Designing an antibody Fv against a Rhizobium DUF1320 protein

This site asked a binder to handle exposed charge, bare backbone and hydrophobic surface side by side. An acidic, glycine-rich loop lay beside helices bearing aliphatic side chains and a glutamate, and polar groups that lose their water on binding generally need new partners. The target was a DUF1320 domain-containing protein from Rhizobium, possibly just one domain of it. All structures and outcomes here came from computation, not from binding measurements.

Target sequence: MAAYATLADLLARAGEDEILQVADRDGDGAADQDVIASAIAAAESEINGYIGARYRLPLSTIPDLVTTWAVSIARYHLHRDGAPEHVVRDWKSAMDGLRDVARSLVSLPVSDGAQPSADDAGRVILVKQRPAWGGFGGFP

Starting Fv: VH: QVQLKESGPGLVAPSQSLSITCTVSGFSLAYFAFSWIRQPPGKGLEWLGVISLSGRTEYNSAFLSRLSISKDNSKSQVFLKMNSLQTDDTAIYYCVRDKLNGMDVWGAGTTVTVSS VL: DVLMTQTPLSLPVSLGDQASISCRSSQSLLDSNGNNLLEWYLQKPGQSPQLLIYKASNRASGVPDRFSGSGSGTDFTLKINRVEAEDLGLYYCFQSLHLPETFGGGTKLEIK

Predicted complex (target, then binder):
Amino acid sequence: MAAYATLADLLARAGEDEILQVADRDGDGAADQDVIASAIAAAESEINGYIGARYRLPLSTIPDLVTTWAVSIARYHLHRDGAPEHVVRDWKSAMDGLRDVARSLVSLPVSDGAQPSADDAGRVILVKQRPAWGGFGGFP
Amino acid sequence: QVQLKESGPGLVAPSQSLSITCTVSGFSLAYFAFSWIRQPPGKGLEWLGVISLSGRTEYNSAFLSRLSISKDNSKSQVFLKMNSLQTDDTAIYYCVRDKLNGMDVWGAGTTVTVSS
Amino acid sequence: DVLMTQTPLSLPVSLGDQASISCRSSQSLLDSNGNNLLEWYLQKPGQSPQLLIYKASNRASGVPDRFSGSGSGTDFTLKINRVEAEDLGLYYCFQSLHLPETFGGGTKLEIK
């Protein structure tokens, strides 16, 4: 089962200094592995709650956009005493994107080159007997 | 149990290269920085360099460009390479877990002797 | 390079005495957050060094409370209240604020 995000993804986005600051909950001068793992797991669970109605889980491939959202959400959860404005903004952007997926306004690129059909005008109903995977054609 | 274990060549001829492997156990090395420190016989401690949890390195410039520190998180190993060894590079070499609150776990060290 | 000067170089004591070791740096060790990035290490005979004190005054986990560190800027002190046989060995101060990171020359705590 592929993870939506890793410690390496958090380090690339937030930098070592921030991660060491927000993830050292026992005060020993190192990032706590359990704190990081819990934040990533919470982000994954939340994302799955939004996308699970439309997509079979676990995802066959993890789109870059899902990783981007997972990092933003995990980073937000790591700032339990209040997050900086840019972290809150990124979290809100991730949540807006997830709501758009849940409402079928956008589709995730979850196949090896093809994407699920999307609603053109919001009238097309997603049904079990949809044709085989076709091109992306929805409104975002 | 948290442990660091250095494995090195023992005896090395002058002008050759040194490679030391530090194998960690009892914790995930991905969450820590690691320093290399050496101690010549009967002398004090000398800091060589550090690799951060993201893989960024800093080196003691006294060794010019002779040092390279790397790691492999999947193998739980940290590596030291030193080129162009001379007899005054004879020392015990330590792998050390480094935290903002100090270097809290030290390996037992591996002795490297540079001699013809 | 930051020069770390320890005094005395050798400190003979009787068991139960108080011992005091000085470390002076050629540059301030105070960082922008107000922390003094000064550590103390003990190397017992035949062993690897072990961390005693970090940020000048904080005892590392498992270190007895007879060890205390103090000082700020360029002048630091390690005190050992009621020296025990297990305290004998080489004491090093270490700074981690300036590159290259540097150790003091060591102080040997030994029995009179």

HC and LC denote the binder's heavy and light chains, numbered sequentially rather than by an antibody scheme. Each design was compared with the parent, the best design up to that point.

The starting contacts all came from the HC. In CDR-H1, Y31 lay against target L7, A31, Q33 and I36, and F32 against target A30. In CDR-H2, S52, S54 and R56 surrounded target E16, while L53 touched target L11, E16 and L20. In CDR-H3, K99, L100 and N101 met the target loop from G27 to A30.

HC S52K/N101R was predicted to weaken binding severely. HC S52 had hydrogen-bonded to target E16, and HC N101 to the backbone of target G27. Positive charges might seem suited to these acidic surroundings, but the variant could not be placed reliably on the target, and the loss could not be assigned to either swap.

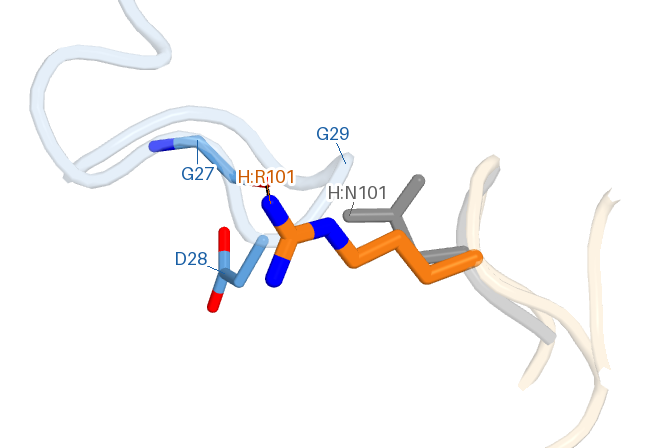
HC N101R beside target G27, D28 and G29, with the old side chain in gray, the new one in orange and target residues in blue. These views use one predicted model apiece and draw its polar contacts as dashes; the discussion ignores those that don't recur across predictions.

With HC F32Y/S52G, predicted affinity decreased. The tyrosine lay on target A30 as the phenylalanine had, whereas the glycine hardly reached target E16. Losing the serine's hydrogen bond was a plausible cause, despite a new backbone bond from HC L53 to E16, but neither swap was tested alone.

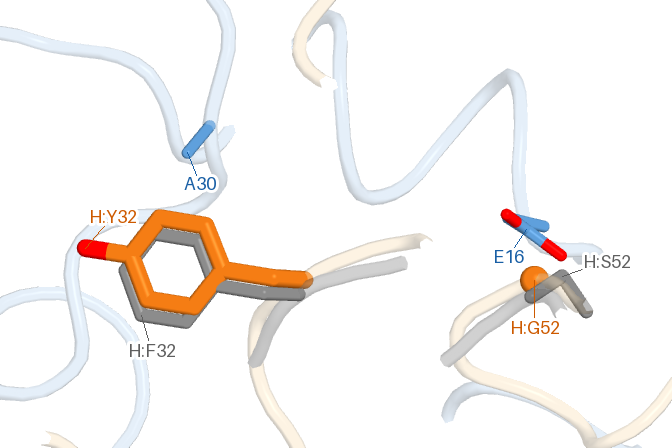
HC F32Y/S52G with target E16 and A30.

HC R56K was predicted to be tolerated, with little change either way. The arginine's salt bridge to target E16 gave way to a glancing lysine contact, suggesting that this bridge contributed little. The parent was retained.

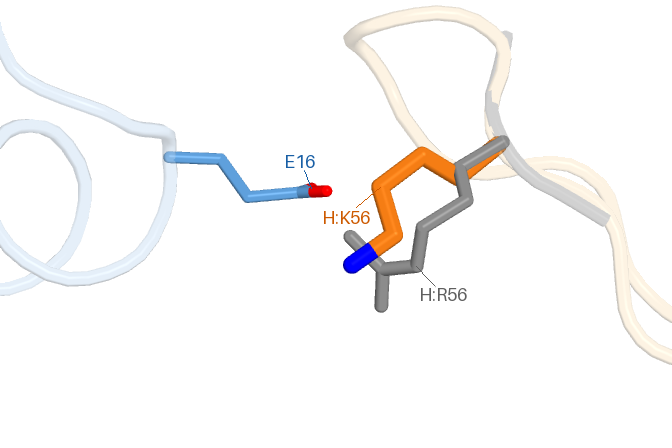
HC R56K with target E16.

HC N101R on its own was predicted to be highly damaging, and no dependable pose emerged. The asparagine had rested on target D28 and G29 while bonding to the G27 backbone. Arginine was probably too long for so close an approach, and this swap could by itself account for the outcome of HC S52K/N101R.

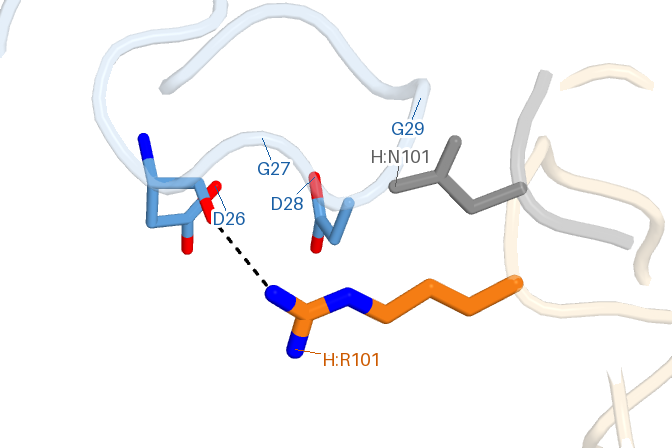
HC N101R beside the target loop from D26 to G29.

For HC Y31W/F32N, the modelled interaction got much weaker. The pair enlarged the ring that had fitted among target L7, A31, Q33 and I36, and put a small amide in place of the ring on target A30. Either could have spoiled the packing, but the pose was too uncertain to tell.

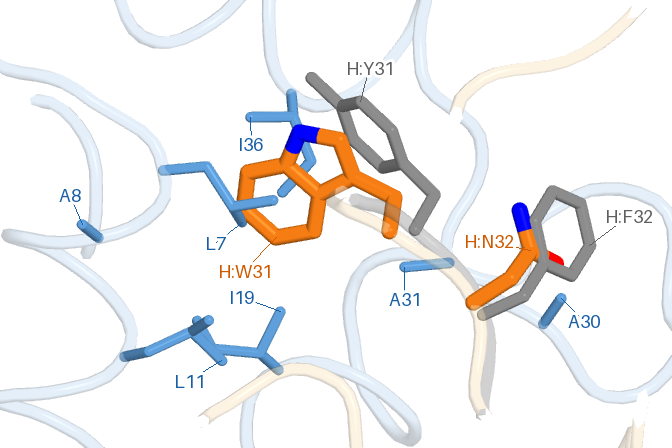
HC Y31W/F32N laid onto the parent's pose, near target L7, A30, A31 and I36.

HC Y31M lowered predicted affinity sharply and also left the pose unresolved. Methionine is hydrophobic but thin and flexible. Hydrophobicity alone therefore seemed insufficient for the patch around target L7 and I36, which the broad tyrosine ring had covered.

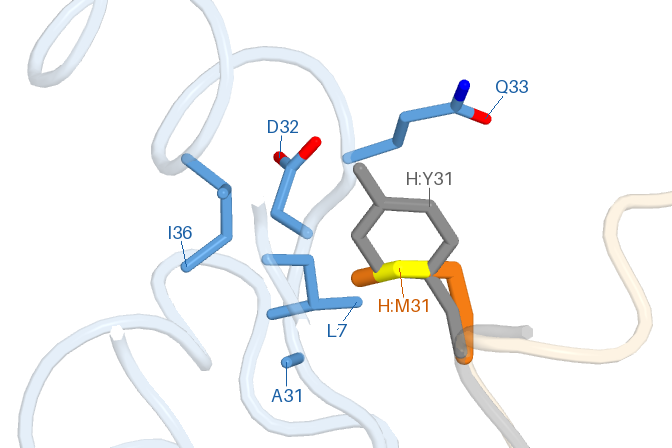
HC Y31M with target L7, A31, Q33 and I36.

HC S54K/N101R was predicted to weaken binding greatly, with no credible complex. HC S54 had hydrogen-bonded to target E16 through both its side chain and the backbone. Since HC N101R alone had produced a similar result, this design said little about the lysine.

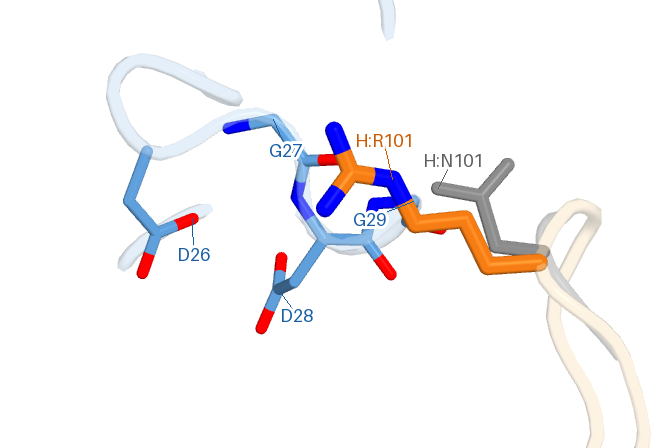
HC N101R laid onto the parent's pose, beside target D26, G27, D28 and G29.

HC D98R was predicted to strengthen binding. Neither side chain at this CDR-H3 position touched the target consistently, but HC N101 gained a hydrogen bond to the backbone of target D28. The effect was presumably indirect: reversing the charge may have suited the acidic target loop or adjusted the shape of CDR-H3. This design became the parent.

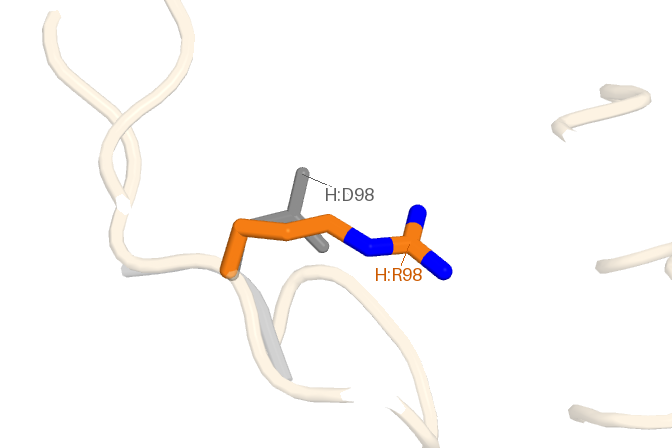
HC D98R, with no target residue close enough to be drawn.

With HC Y31L, the modelled interaction got weaker. Leucine kept the contact with target Q33 but lost L7, A31 and I36, and the bond from HC N101 to the target D28 backbone disappeared too. Like methionine, it apparently could not stand in for the tyrosine ring.

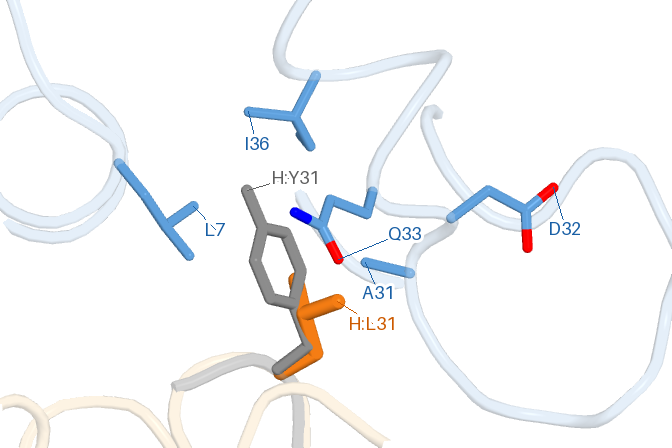
HC Y31L with target L7, A31, Q33 and I36.

HC S54Y was predicted to be damaging. The tyrosine reached target L11 and preserved the backbone hydrogen bond to target E16, but the serine hydroxyl's bond to E16 was gone. In this parent, the extra packing seemed a poor exchange for a small polar partner beside the carboxylate.

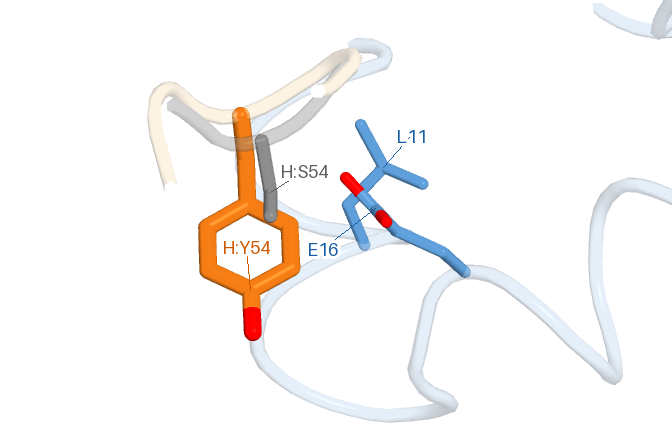
HC S54Y with target L11 and E16.

Predicted affinity fell steeply with HC Y31R/F32M, for which no pose could be trusted. Both aromatic rings were removed, from the target L7 and I36 patch and from target A30. A charge on that largely nonpolar patch may have been costly, although the swaps were not separated.

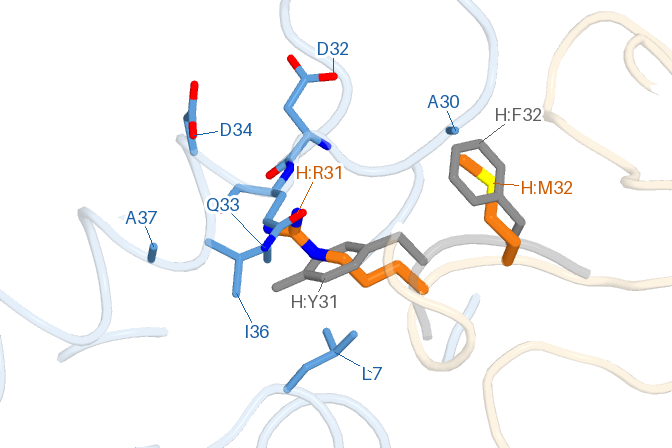
HC Y31R/F32M laid onto the parent's pose, near target L7, A30, Q33 and I36.

HC Y31S/R56E was predicted to be very damaging and gave no settled pose. Serine was probably too small to cover the tyrosine's patch. HC R56 only grazed target E16 in this parent, but a glutamate there could have repelled it. The share of each swap remained unknown.

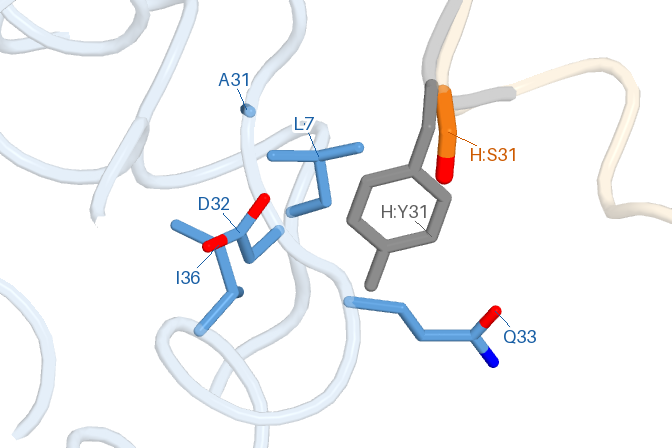
HC Y31S laid onto the parent's pose, near target L7, A31, Q33 and I36.

HC S28D/A33F was predicted to be advantageous. HC position 28 only brushed target Q33, before and after. HC A33 had made no lasting contact, whereas the phenylalanine packed against target L20. That new hydrophobic contact was the likelier explanation, though it was not isolated. Both swaps were carried forward in the new parent.

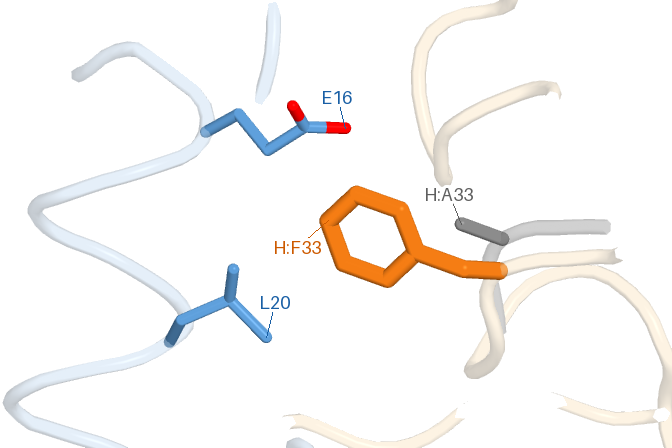
HC A33F with target E16 and L20.

HC N101T was predicted to weaken binding. Threonine still touched target D28 and bonded to its backbone, but lost the bond to the backbone of target G27. The asparagine amide seemed to have the reach and geometry to serve both residues, which the shorter hydroxyl side chain lacked.

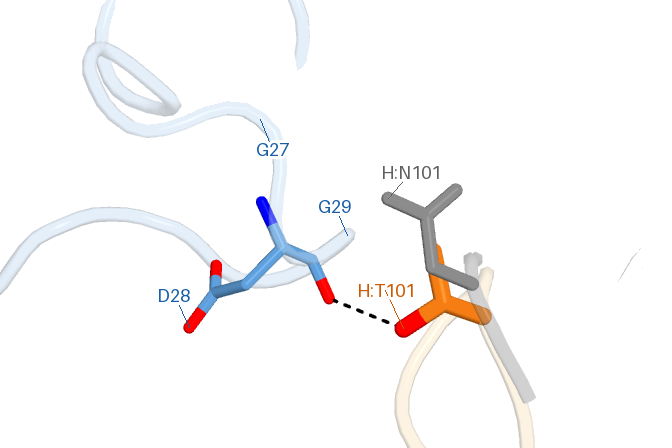
HC N101T with target G27, D28 and G29.

Predicted affinity decreased with HC F33Y/N101S. The tyrosine stayed on target L20 and added a hydrogen bond to target E16. The serine kept the bond to the target D28 backbone but lost both the G27 bond and the packing on D28. The resemblance to HC N101T pointed to the serine, leaving the tyrosine's own effect open.

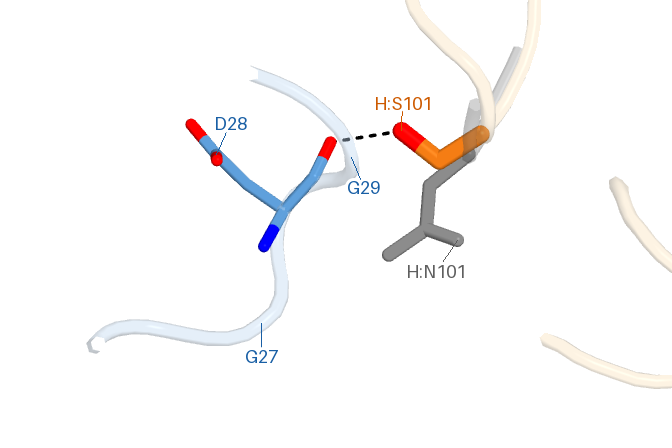
HC N101S with target G27, D28 and G29.

With HC S52H, the modelled interaction got stronger. Histidine hydrogen-bonded to target E16 as serine had and also packed against it, as HC F33 now did. Meanwhile, HC S54 lost its hydrogen bonds to E16 and HC R56 its salt bridge, which had been present in this parent. A closer fit around the glutamate apparently outweighed those losses, and the swap was kept.

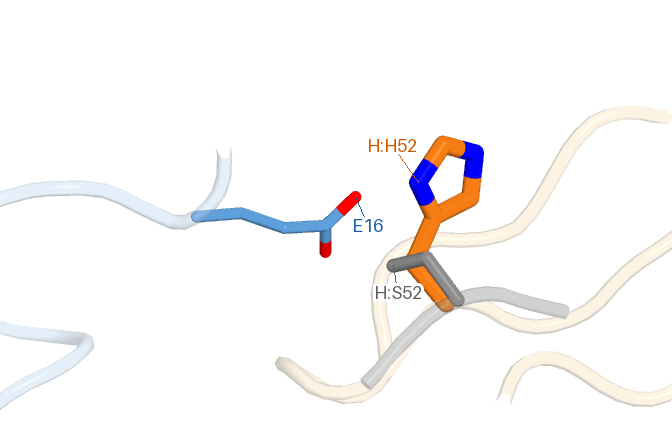
HC S52H with target E16.

The best design overall was thus HC S28D/A33F/S52H/D98R, with the LC unchanged. Its predicted binding was far stronger than at the start, and its interface was modelled with confidence.

Final Fv: VH: QVQLKESGPGLVAPSQSLSITCTVSGFDLAYFFFSWIRQPPGKGLEWLGVIHLSGRTEYNSAFLSRLSISKDNSKSQVFLKMNSLQTDDTAIYYCVRRKLNGMDVWGAGTTVTVSS VL: DVLMTQTPLSLPVSLGDQASISCRSSQSLLDSNGNNLLEWYLQKPGQSPQLLIYKASNRASGVPDRFSGSGSGTDFTLKINRVEAEDLGLYYCFQSLHLPETFGGGTKLEIK

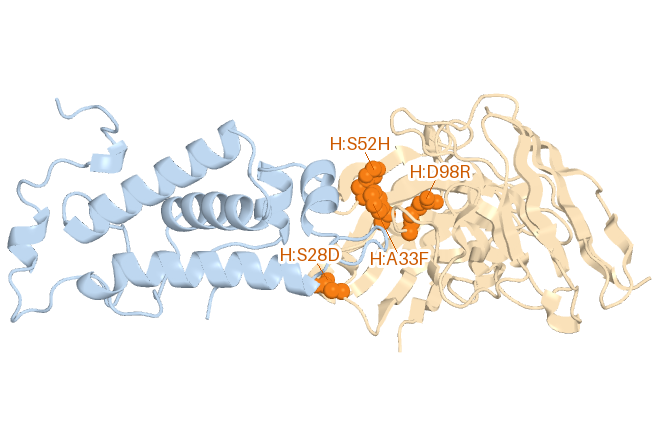
The whole final complex, with the target in pale blue, the binder in pale orange and side chains that differ from the start as orange spheres.

On the target's helices, the predictions favored aromatic packing. Tyrosine at HC 31 covered target L7, A31, Q33 and I36, and every design replacing it fared worse. Phenylalanine at HC 33, introduced together with HC D28, met target L20, while HC F32 stayed on the neighboring loop residue, target A30. Around target E16, the predictions favored a side chain that could both hydrogen-bond and pack, as HC H52 did, with HC L53 adding a backbone bond and contact with target L11. The salt bridge from HC R56 appeared dispensable.

At the acidic loop, they favored asparagine at HC 101 to bond with the backbone of target G27 and D28, and arginine over aspartate at HC 98, away from direct contact. HC K99, salt-bridged to target D28, and HC L100, on target L20 and G29, also carried the interface but were never varied. The predictions argued against aliphatic replacements at HC 31, tyrosine at HC 54, and either a short hydroxyl side chain or a long arginine at HC 101.